The target was the endoribonuclease YbeY from Francisellaceae.

Target sequence: MKRKLKMDNLNINFINDDEHPIPSQDLLLKCLQLVADKHHISHAEVNLNIVSNDEIQQINKQFRNKDKPTNIISFEFEKPQGLPDDIANDFLGDIVIAPAVLENEAKEQNKEINDHWQHIFIHGLLHLLGYDHQDDQEAEVMENLEIQLLAQLGIANPYIEQENQNGR

Starting binder, a 71-residue minibinder: MSVAEEIEELMDPIAEKIGEDMQVLKIKFRILVHLFEKVKEFPVSEEEKESFLEIMLEEFRKLLEEVKRKQ

Here is the predicted structure of the unmutated complex.
């Protein structure tokens, strides 16, 4: 399989000062490529901040007023008024992920850790593009898109109710 | 002193004042620095660039004031 040269125009700036274990850059770049292709975006840049559970809990409290750990927080890039539309139009914003939260979620849900990472990262990228899930219609649109993109990665629909039946 | 140089002089005071309990402000600071670099390299006249840098200077000043209030 040959990677597309357009990946040179897609960039993830990794900020992982404590060197938490994370998936390969290729695995996460594939997610960005799929999201970008779906939205006809030829140039995209995102900052990915890798943090501890305590750090993301502080960010969640300060940013969303929820004093608990979470798996991911997306900071949409909001350009100051008065700057031209085409300055930094390839910069999507910042994503913050706590790998230990993802590891626990994957174990609890019986999911492969890399599949769960790709789902959560795609979820965060869609938030940077303005998708939301504040009501049922918005949630359905966003979830259906996630299912479609994950299928291209060979990942099963993550929104099917989990059934604890061996042999299903 | 150019507007870009004024912005650069604000960066160290902001970075020094951001404490461990100001994680969201740290992210905001990195975003502003990233945008500032893009404004500096934006291919426009020096007059237009200076006007865009004035907008950036105000954003850095607002951030510094927010950091001071959180101390």
């Amino acid at each position: 399989m040959k990677r597309k040269l357009k990946m040179d125009n897609l960039n993830i700036n990794f900020i992982n000062d404590d060197e938490h274990p994370i998936p390969s850059q290729d695995l996460l770049l594939k997610c960005l490529q799929l999201v970008a292709d779906k939205h006809h975006i030829s140039h995209a840049e995102v900052n990915l901040n890798i943090v501890s559970n305590d750090e993301i809990q502080q960010i969640n409290k300060q940013f969303r007023n929820k004093d608990k750990p979470t798996n991911i927080i997306s900071f949409e890039f909001e350009k100051p008024q008065g700057l031209p539309d085409d300055i930094a139009n390839d910069f999507l914003g910042d994503i913050v992920i706590a790998p230990a939260v993802l590891e626990n979620e994957a174990k609890e849900q019986n999911k492969e850790i890399n599949d769960h990472w790709q789902h959560i990262f795609i979820h965060g990228l869609l938030h940077l593009l303005g998708y939301d899930h504040q009501d049922d219609q918005e949630a359905e649109v966003m979830e259906n898109l996630e299912i479609q993109l994950l299928a291209q990665l060979g990942i099963a629909n993550p929104y099917i109710e989990q059934e604890n039946q061996n042999g299903r | 002193m150019s507007v870009a140089e004024e912005i650069e002089e604000l960066m160290d005071p902001i970075a020094e004042k951001i404490g461990e309990d100001m994680q969201v402000l740290k992210i905001k600071f990195r975003i502003l620095v990233h945008l500032f670099e893009k404004v500096k390299e934006f291919p426009v006249s020096e007059e237009e660039k200076e006007s865009f840098l004035e907008i950036m200077l105000e954003e850095f000043r607002k951030l510094l004031e927010e950091v001071k209030r959180k101390q």

Nothing here was measured: the structures are computed models, and the effect of each sequence change was inferred from how well a structure prediction model rated the resulting interface.

## Design 1: R30T and H34I

It seems that R30T and H34I, when placed together in the starting binder, were highly unfavorable to predicted binding. The starting binder remained the parent. Both positions are on helix 2. In the parent, R30 lay against the target's I15 and hydrogen-bonded to its N49, while H34 hydrogen-bonded to the target's E45 and rested on F91. The model could not place the edited binder with confidence, so its new contacts can't be read. Threonine is shorter than arginine and uncharged, and isoleucine cannot hydrogen-bond through its side chain, so lost polar contacts may have contributed. The pair doesn't show which edit mattered more.

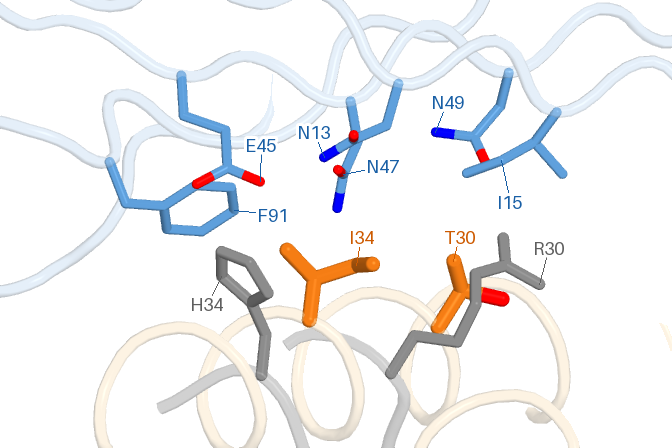
Close-up of R30T and H34I, with the old side chains in gray, the new ones in orange and the target's N13, I15, E45, N47, N49 and F91 in blue. Each close-up shows one of several predicted models, with close polar atoms joined by dashes; the description keeps to bonds found in a majority of the models.

## Design 2: F52W and E59Q

Quick pass on F52W and E59Q, both on helix 3: the pair seemed neutral for predicted binding, and the parent stayed as it was. F52 had sat against the target's L83 and P84. W52 kept both and reached I87 as well. Q59 stayed against P80, just as E59 had, so the negative charge there did not appear essential. Elsewhere, the binder's Q23 gained contact with the target's Q58, but K38 lost its salt bridge with D90 and F42 came away from P84. These gains and losses may have roughly cancelled out.

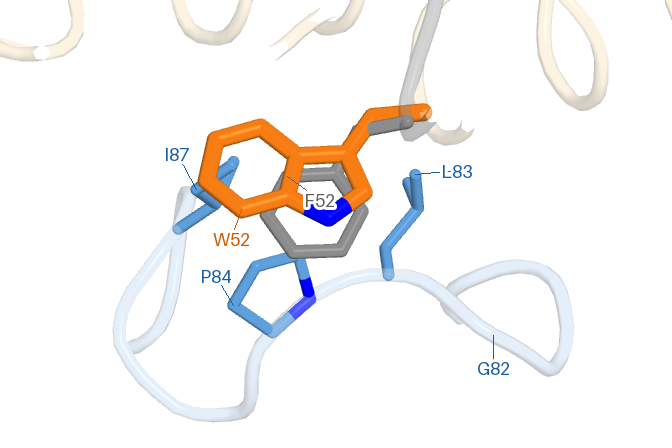
Close-up of F52W, with the target's G82, L83, P84 and I87.

## Design 3: V24Q and R30S

The binder was altered by V24Q and R30S, both on helix 2, and its predicted grip on the target was greatly loosened. The parent was kept. V24 had been nestled among the target's I59, Q62, F63 and F75, with its backbone hydrogen-bonded to Q62. R30 had its contact with I15 and its hydrogen bond to N49. No trustworthy placement came out for the edited binder, so the fate of these contacts is unknown. A likely factor is that glutamine put a polar side chain where valine had met a largely greasy patch, but R30S changed at the same time and may share the blame.

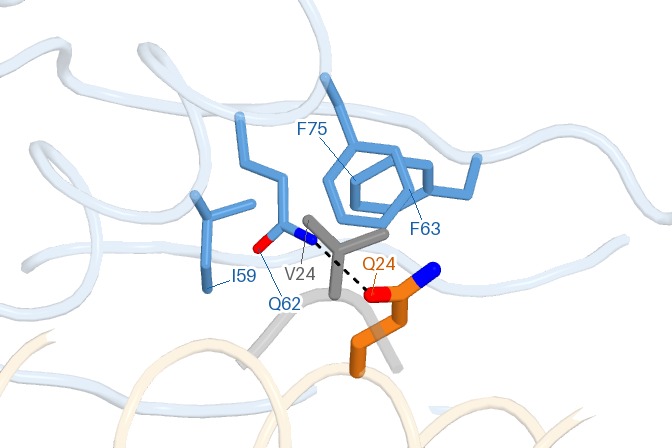
Close-up of V24Q, with the target's I59, Q62, F63 and F75.

## Design 4: M22F and K38E

With M22F and K38E in place, affinity for the target would probably decrease, according to the model. The parent did not change. M22, in the loop before helix 2, had made only slight contact with the target's Q62, and F22 made none that lasted. K38, on helix 2, had formed salt bridges with the target's E45 and D90 while lying against A88. E38 still lay against A88, but its negative charge now sat near that of E45. Repulsion between the two probably hurt. The binder's H34 also lost its hydrogen bond to E45.

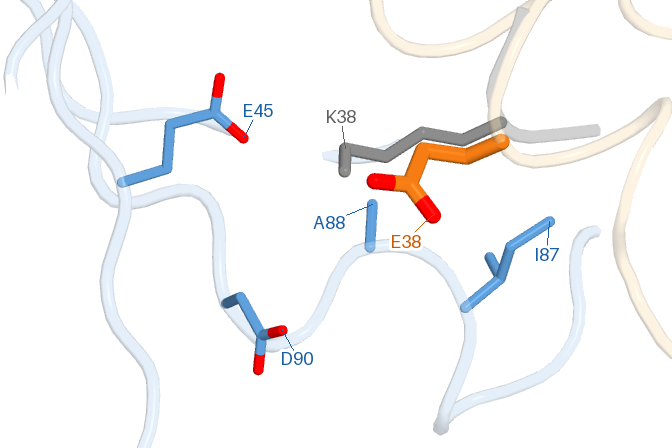
Close-up of K38E, with the target's E45, I87, A88 and D90.

## Design 5: E20M and F42E

According to the prediction, E20M and F42E together made the binder worse at holding the target, so the parent carried on unchanged. Residue 20 is in the loop before helix 2 and brushed the target's Q58 both before and after the edit. F42 is in the loop after helix 2, where its ring had covered the target's P84, D86 and I87. E42 kept only I87 and brought a negative charge close to that of D86. Lost greasy contact and like-charge repulsion together offer a reasonable explanation.

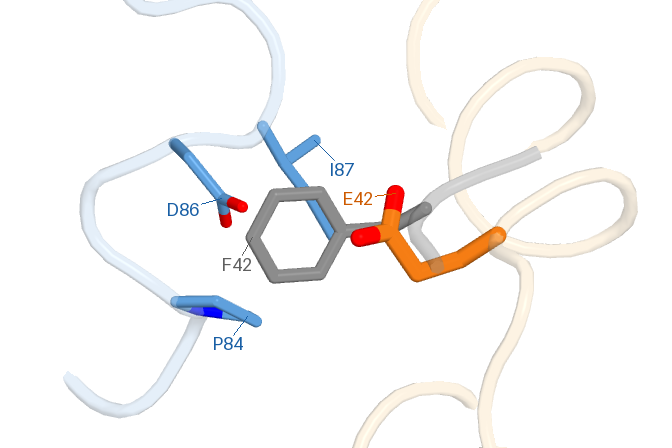
Close-up of F42E, with the target's P84, D86 and I87.

## Design 6: H34M and K38L

It seems that H34M and K38L, when placed together in the parent, were favorable to predicted binding. This design became the new parent. Both edits are on helix 2. M34 gave up the hydrogen bond H34 had made to the target's E45 but stayed against F91. L38 gave up K38's salt bridges with E45 and D90, and lay against I87 as well as A88. The binder's M56 also gained contact with L83, while I31 lost D94. Greasy side chains may simply suit this greasy stretch of the target better than polar ones did. The two edits came together, so neither can be credited alone.

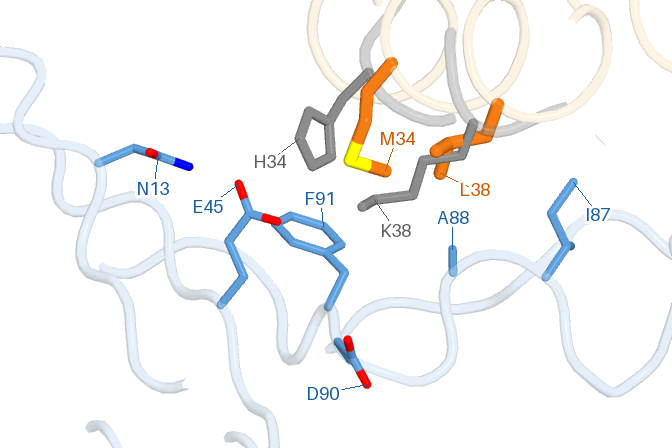
Close-up of H34M and K38L, with the target's N13, E45, I87, A88, D90 and F91.

## Design 7: E20A and F42I

Quick pass on E20A and F42I: this pair seemed neutral for predicted binding, and the parent was retained. A20 touched the target's Q58 as lightly as E20 had. I42 was left with only light contact with P84 and I87, where F42 had covered both along with D86. The binder's V39 also lost its contact with I87. The contacts thinned out without a matching predicted penalty, and nothing in them explains why. Isoleucine at least kept the position greasy and added no charge beside D86.

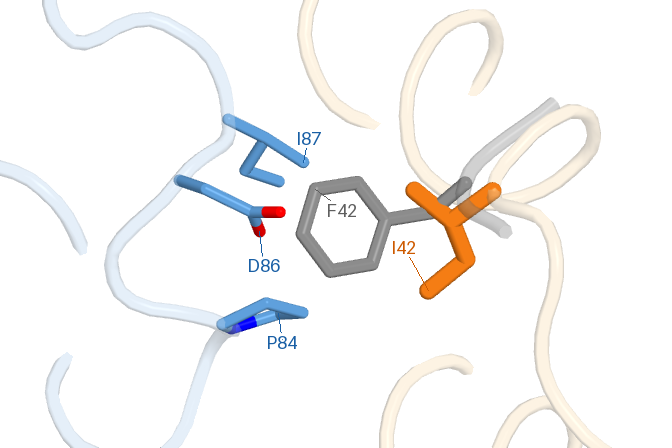
Close-up of F42I, with the target's P84, D86 and I87.

## Design 8: F52L and E59P

The binder was altered by F52L and E59P, both on helix 3. Its predicted grip on the target was greatly loosened, and the parent stood. F52 had rested on the target's L83 and P84, and E59 on P80. The model gave no reliable placement for the edited binder, so new contacts can't be compared. Proline tends to disrupt a helix, which makes E59P a plausible source of trouble. Leucine also lacks the aromatic ring of phenylalanine, and the pair doesn't separate the two effects.

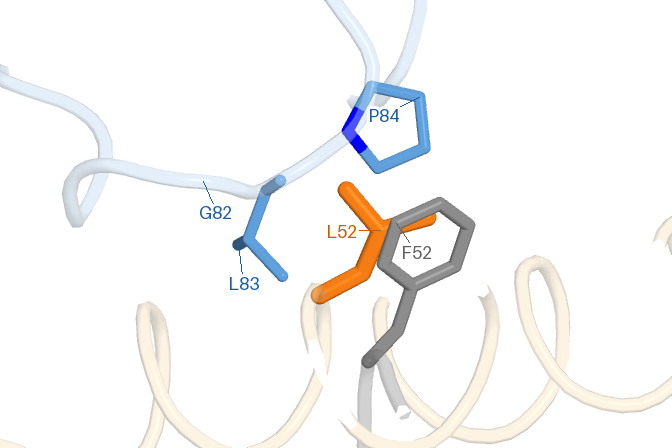
Close-up of F52L, with the variant laid onto the earlier design's pose and the target's G82, L83 and P84 shown.

## Design 9: F42Y and F52Y

With F42Y and F52Y in place, affinity for the target would probably increase, according to the model, and this design became the new parent. Y42, in the loop after helix 2, kept all of F42's contacts with the target's P84, D86 and I87, and added a hydrogen bond to D86. Y52, on helix 3, lay against L83 and P84 just as F52 had. Tyrosine keeps the aromatic ring and adds a hydroxyl, so the new hydrogen bond at 42 is a likely contributor. The edits were not tried separately, so the share of F52Y stays open.

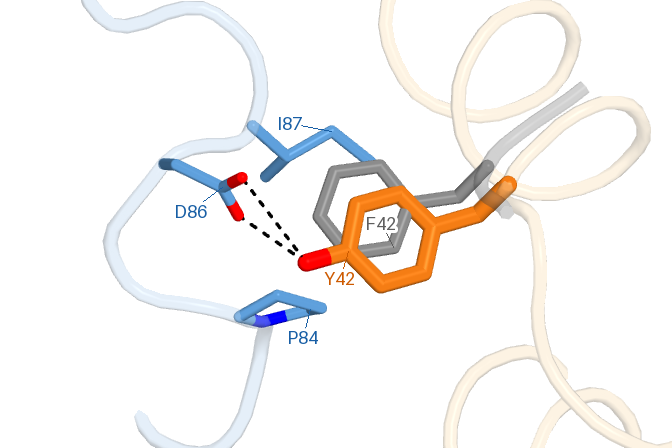
Close-up of F42Y, with the target's P84, D86 and I87.

## Design 10: P13E and I55V

According to the prediction, P13E and I55V made the binder no better or worse at holding the target. The parent was left alone. Residue 13, on helix 1, had no lasting contact with the target as either proline or glutamate. On helix 3, V55 rested against the target's G82 and L83, as I55 had. Valine is slightly smaller than isoleucine but just as greasy, which probably explains why the swap was tolerated.

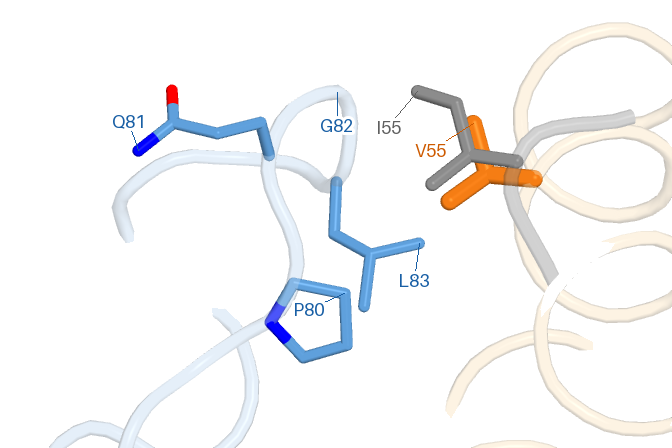
Close-up of I55V, with the target's P80, Q81, G82 and L83.

## Design 11: I27K and I55F

It seems that I27K and I55F, when placed together in the parent, were highly unfavorable to predicted binding. The parent held its place. I27, on helix 2, had been lying against the target's F75 and D94, and I55, on helix 3, against G82 and L83. The edited binder had no dependable modelled placement, so neither new side chain's contacts are known. Lysine's charge is costly to bury beside a phenylalanine such as F75, which may be part of the reason. The bulkier phenylalanine at 55 could also have contributed.

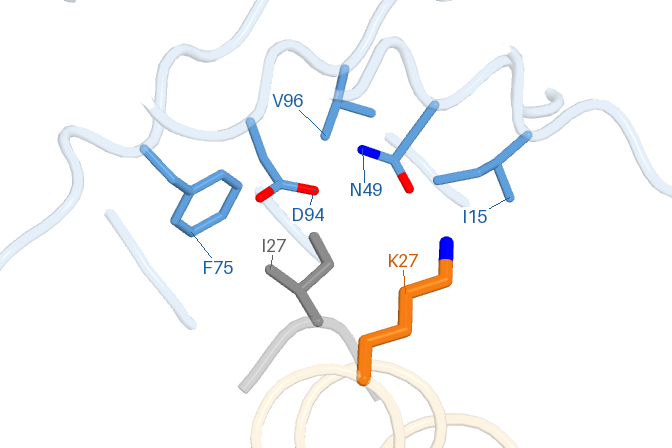
Close-up of I27K, with the variant laid onto the earlier design's pose and the target's I15, N49, F75, D94 and V96 shown.

## Design 12: Y42W and I55Q

Quick pass on Y42W and I55Q: the pair seemed to hurt predicted binding badly, and the parent was not replaced. Y42 had touched the target's P84, D86 and I87 and hydrogen-bonded to D86. I55 had rested against G82 and L83. The model was unsure where the edited binder would sit, so there are no new contacts to weigh. Glutamine is polar where isoleucine had met the greasy L83, a plausible cost. Tryptophan is larger than tyrosine, and its part in the result can't be separated.

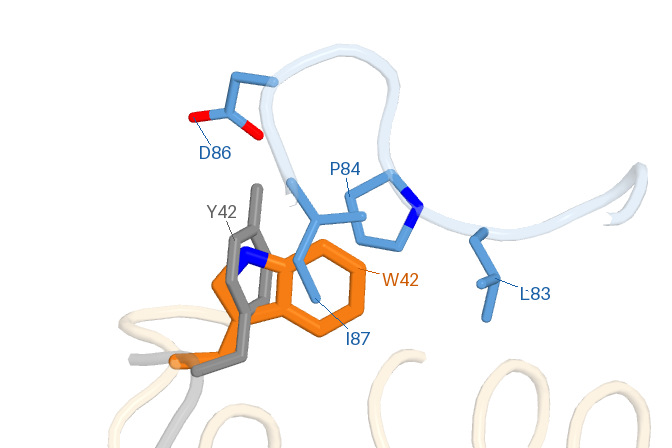
Close-up of Y42W, with the variant laid onto the earlier design's pose and the target's L83, P84, D86 and I87 shown.

## Design 13: I27K and L38T

The binder was altered by I27K and L38T, both on helix 2. Its predicted grip on the target was greatly loosened, and the parent went forward unchanged. K27 left the target's F75 and D94, instead hydrogen-bonding to N49 and resting on V96. T38 kept I87 but lost A88, and the binder's M56 lost L83. The new hydrogen bond evidently did not make up for the rest. Both edits swapped a greasy side chain for a more polar one, which probably weakened the greasy contact.

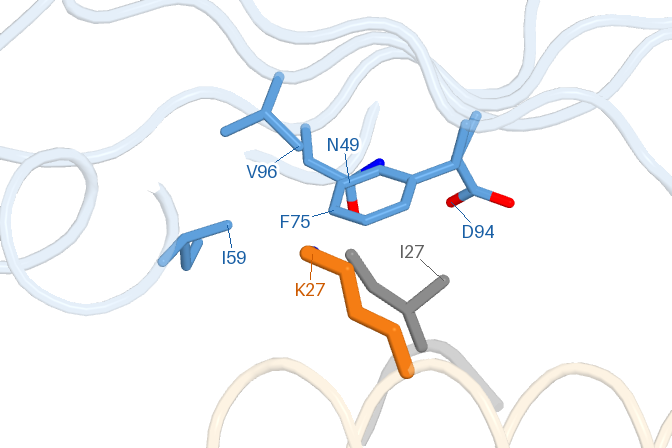
Close-up of I27K, with the target's N49, I59, F75, D94 and V96.

## Design 14: V44A and M56L

With V44A and M56L in place, affinity for the target would probably stay put, according to the model. The parent was unchanged. Residue 44, in the loop after helix 2, had no steady contact with the target before or after the edit. On helix 3, L56 kept the contact M56 had made with the target's L83. Leucine and methionine are both greasy and similar in size, so an even result is unsurprising.

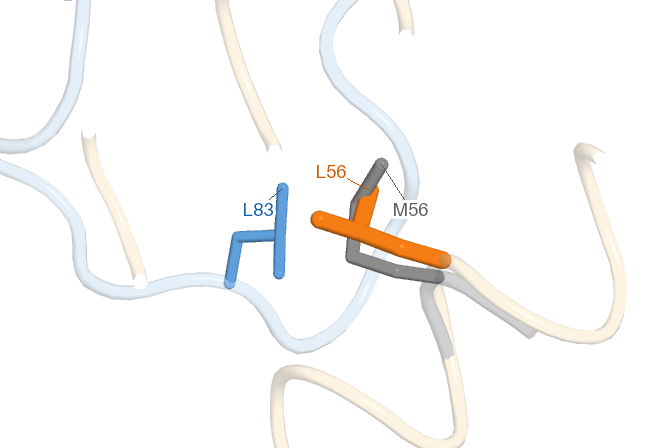
Close-up of M56L, with the target's L83.

## Design 15: D21G and R30K

According to the prediction, D21G and R30K made the binder no better or worse at holding the target, and the parent was kept. D21, in the loop before helix 2, had hydrogen-bonded through its backbone to the target's Q58 and Q62. G21 kept only the bond to Q62. On helix 2, R30 had rested on I15, hydrogen-bonded to N49 and formed a salt bridge with D94, while K30 had only light contact with I15. The contacts don't explain why so much could go at so little predicted cost, though lysine did preserve the positive charge.

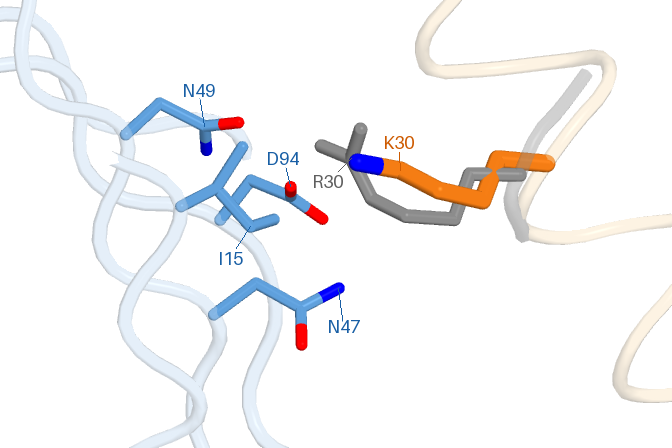
Close-up of R30K, with the target's I15, N47, N49 and D94.

## Design 16: I27E and E59Y

It seems that I27E and E59Y, when placed together in the parent, were highly unfavorable to predicted binding. The parent remained. E27, on helix 2, lost the target's F75 and D94 and only grazed N49. Y59, on helix 3, stayed against P80. The binder's K28 picked up F63 and F75, and I31 picked up G93, but D21 lost its backbone hydrogen bond to Q62, Q23 lost I59, and R30 lost its salt bridge with D94. A negative charge at 27, in a spot that had bordered D94, is a likely cause of trouble.

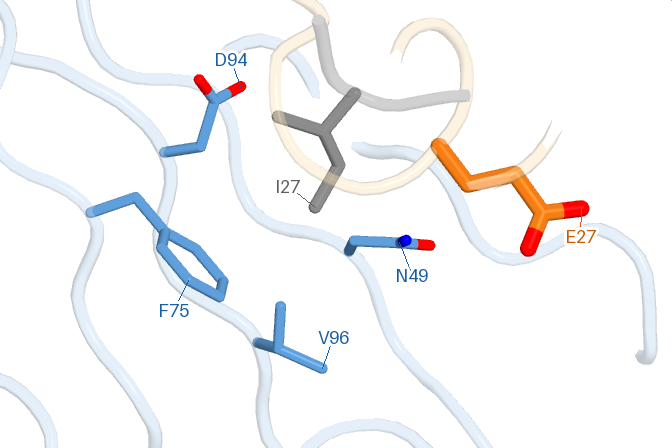
Close-up of I27E, with the target's N49, F75, D94 and V96.

## Design 17: D21V and I27K

Quick pass on D21V and I27K: together they seemed to hurt predicted binding badly, so the parent stayed in place. V21, in the loop before helix 2, had no lasting contact, and the backbone hydrogen bonds from 21 to the target's Q58 and Q62 were gone. K27, on helix 2, still lay against F75 and D94. The binder's M22 gained Q62 and Q23 gained E55, while R30 lost its salt bridge with D94. Keeping the neighbors of I27 was not enough, perhaps because lysine brought a charge up against F75. The losses at 21 may also have counted.

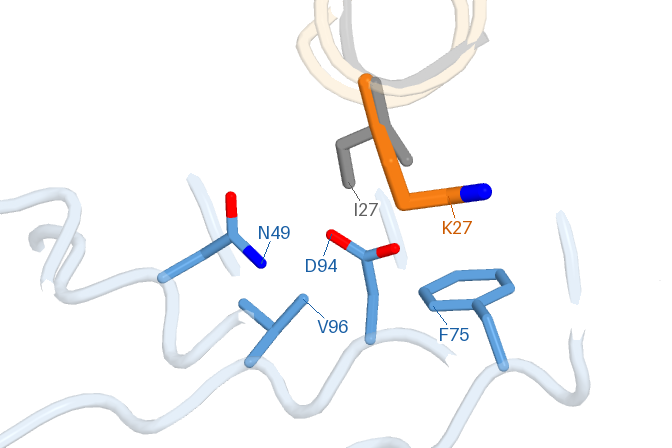
Close-up of I27K, with the target's N49, F75, D94 and V96.

## Design 18: D21F and Y42K

The binder was altered by D21F and Y42K, one in the loop before helix 2 and one in the loop after it. Its predicted grip on the target was greatly loosened, and the parent was untouched. F21 rested on the target's Q58 but lost the backbone hydrogen bonds to Q58 and Q62. K42 kept P84 and I87 and formed a salt bridge with D86 in place of Y42's hydrogen bond. The binder's V39 lost I87. The salt bridge did not rescue the design, and losing the aromatic ring at 42 may have been part of the cost.

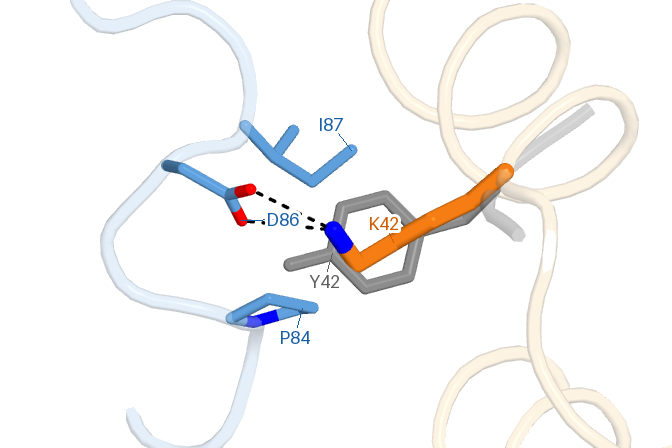
Close-up of Y42K, with the target's P84, D86 and I87.

## Design 19: Q23L and L38Q

With Q23L and L38Q in place, both on helix 2, affinity for the target would probably stay put, according to the model. The parent was not displaced. Q23 had hydrogen-bonded to the target's E55 and rested on I59. L23 kept I59, gave up the hydrogen bond and reached V96. Q38 lost I87 but stayed against A88, and its side chain hydrogen-bonded to A88's backbone. The backbone hydrogen bond from the binder's D21 to Q62 was lost. Each edit traded one kind of contact for another, which may be why the result came out even.

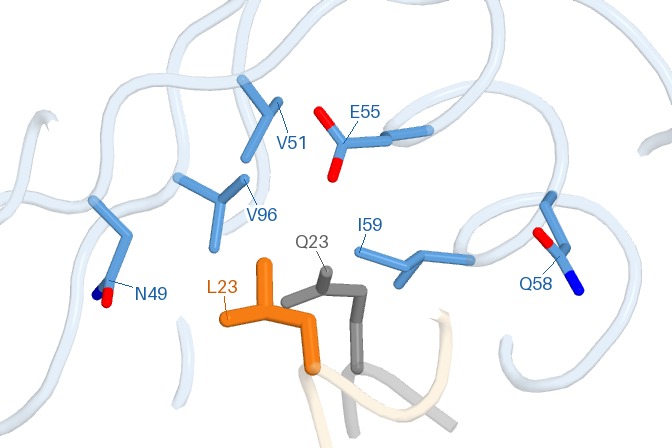
Close-up of Q23L, with the target's N49, V51, E55, Q58, I59 and V96.

## The best design

The best-predicted binder was design 9, which carries H34M, K38L, F42Y and F52Y relative to the start. It was predicted to bind better than the starting binder, with a confidently modelled interface.

Final binder: MSVAEEIEELMDPIAEKIGEDMQVLKIKFRILVMLFELVKEYPVSEEEKESYLEIMLEEFRKLLEEVKRKQ

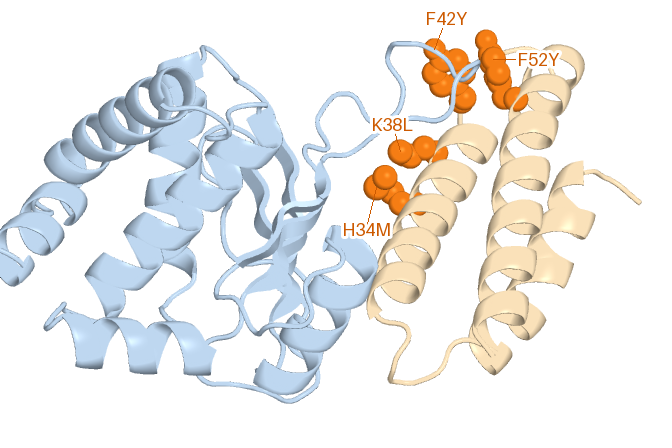
The whole final complex, with the target in pale blue, the binder in pale orange and the side chains that differ from the start as orange spheres.

## What this target wants from a binder

The predictions favored a greasy face on helix 2, flanked by aromatic side chains. The clearest position was I27, beside the target's F75 and D94. Every design with a charged residue there fared far worse, though always alongside a second edit. V24 meets a similar greasy patch, and its one polar replacement also came in a design that did far worse.

At 38, near the target's I87 and A88, leucine was part of an improvement and glutamine was tolerated, while glutamate, close to E45, is best avoided. Methionine at 34, against F91, came with that same improvement. At 30, a positive charge looks safest: lysine was tolerated, while threonine and serine appeared only in designs that did far worse.

Position 42 faces P84, D86 and I87. Tyrosine is the predicted favorite and isoleucine was tolerated, but glutamate brings repulsion from D86, and lysine fared poorly even with a salt bridge. At 52, against L83 and P84, all three aromatic residues were acceptable, whereas leucine failed alongside a proline edit. Positions 55 and 56 want modest greasy side chains near L83: valine and leucine, respectively, were tolerated. At 59, against P80, glutamine was fine, but proline within the helix is a risk.

In the loop at 21, glycine was tolerated. Valine and phenylalanine each lost the backbone hydrogen bonds to Q58 and Q62 in designs that fared far worse, so bulky greasy residues look unwise there. Because edits came in pairs, most of these lessons are leanings to test one edit at a time, not settled rules.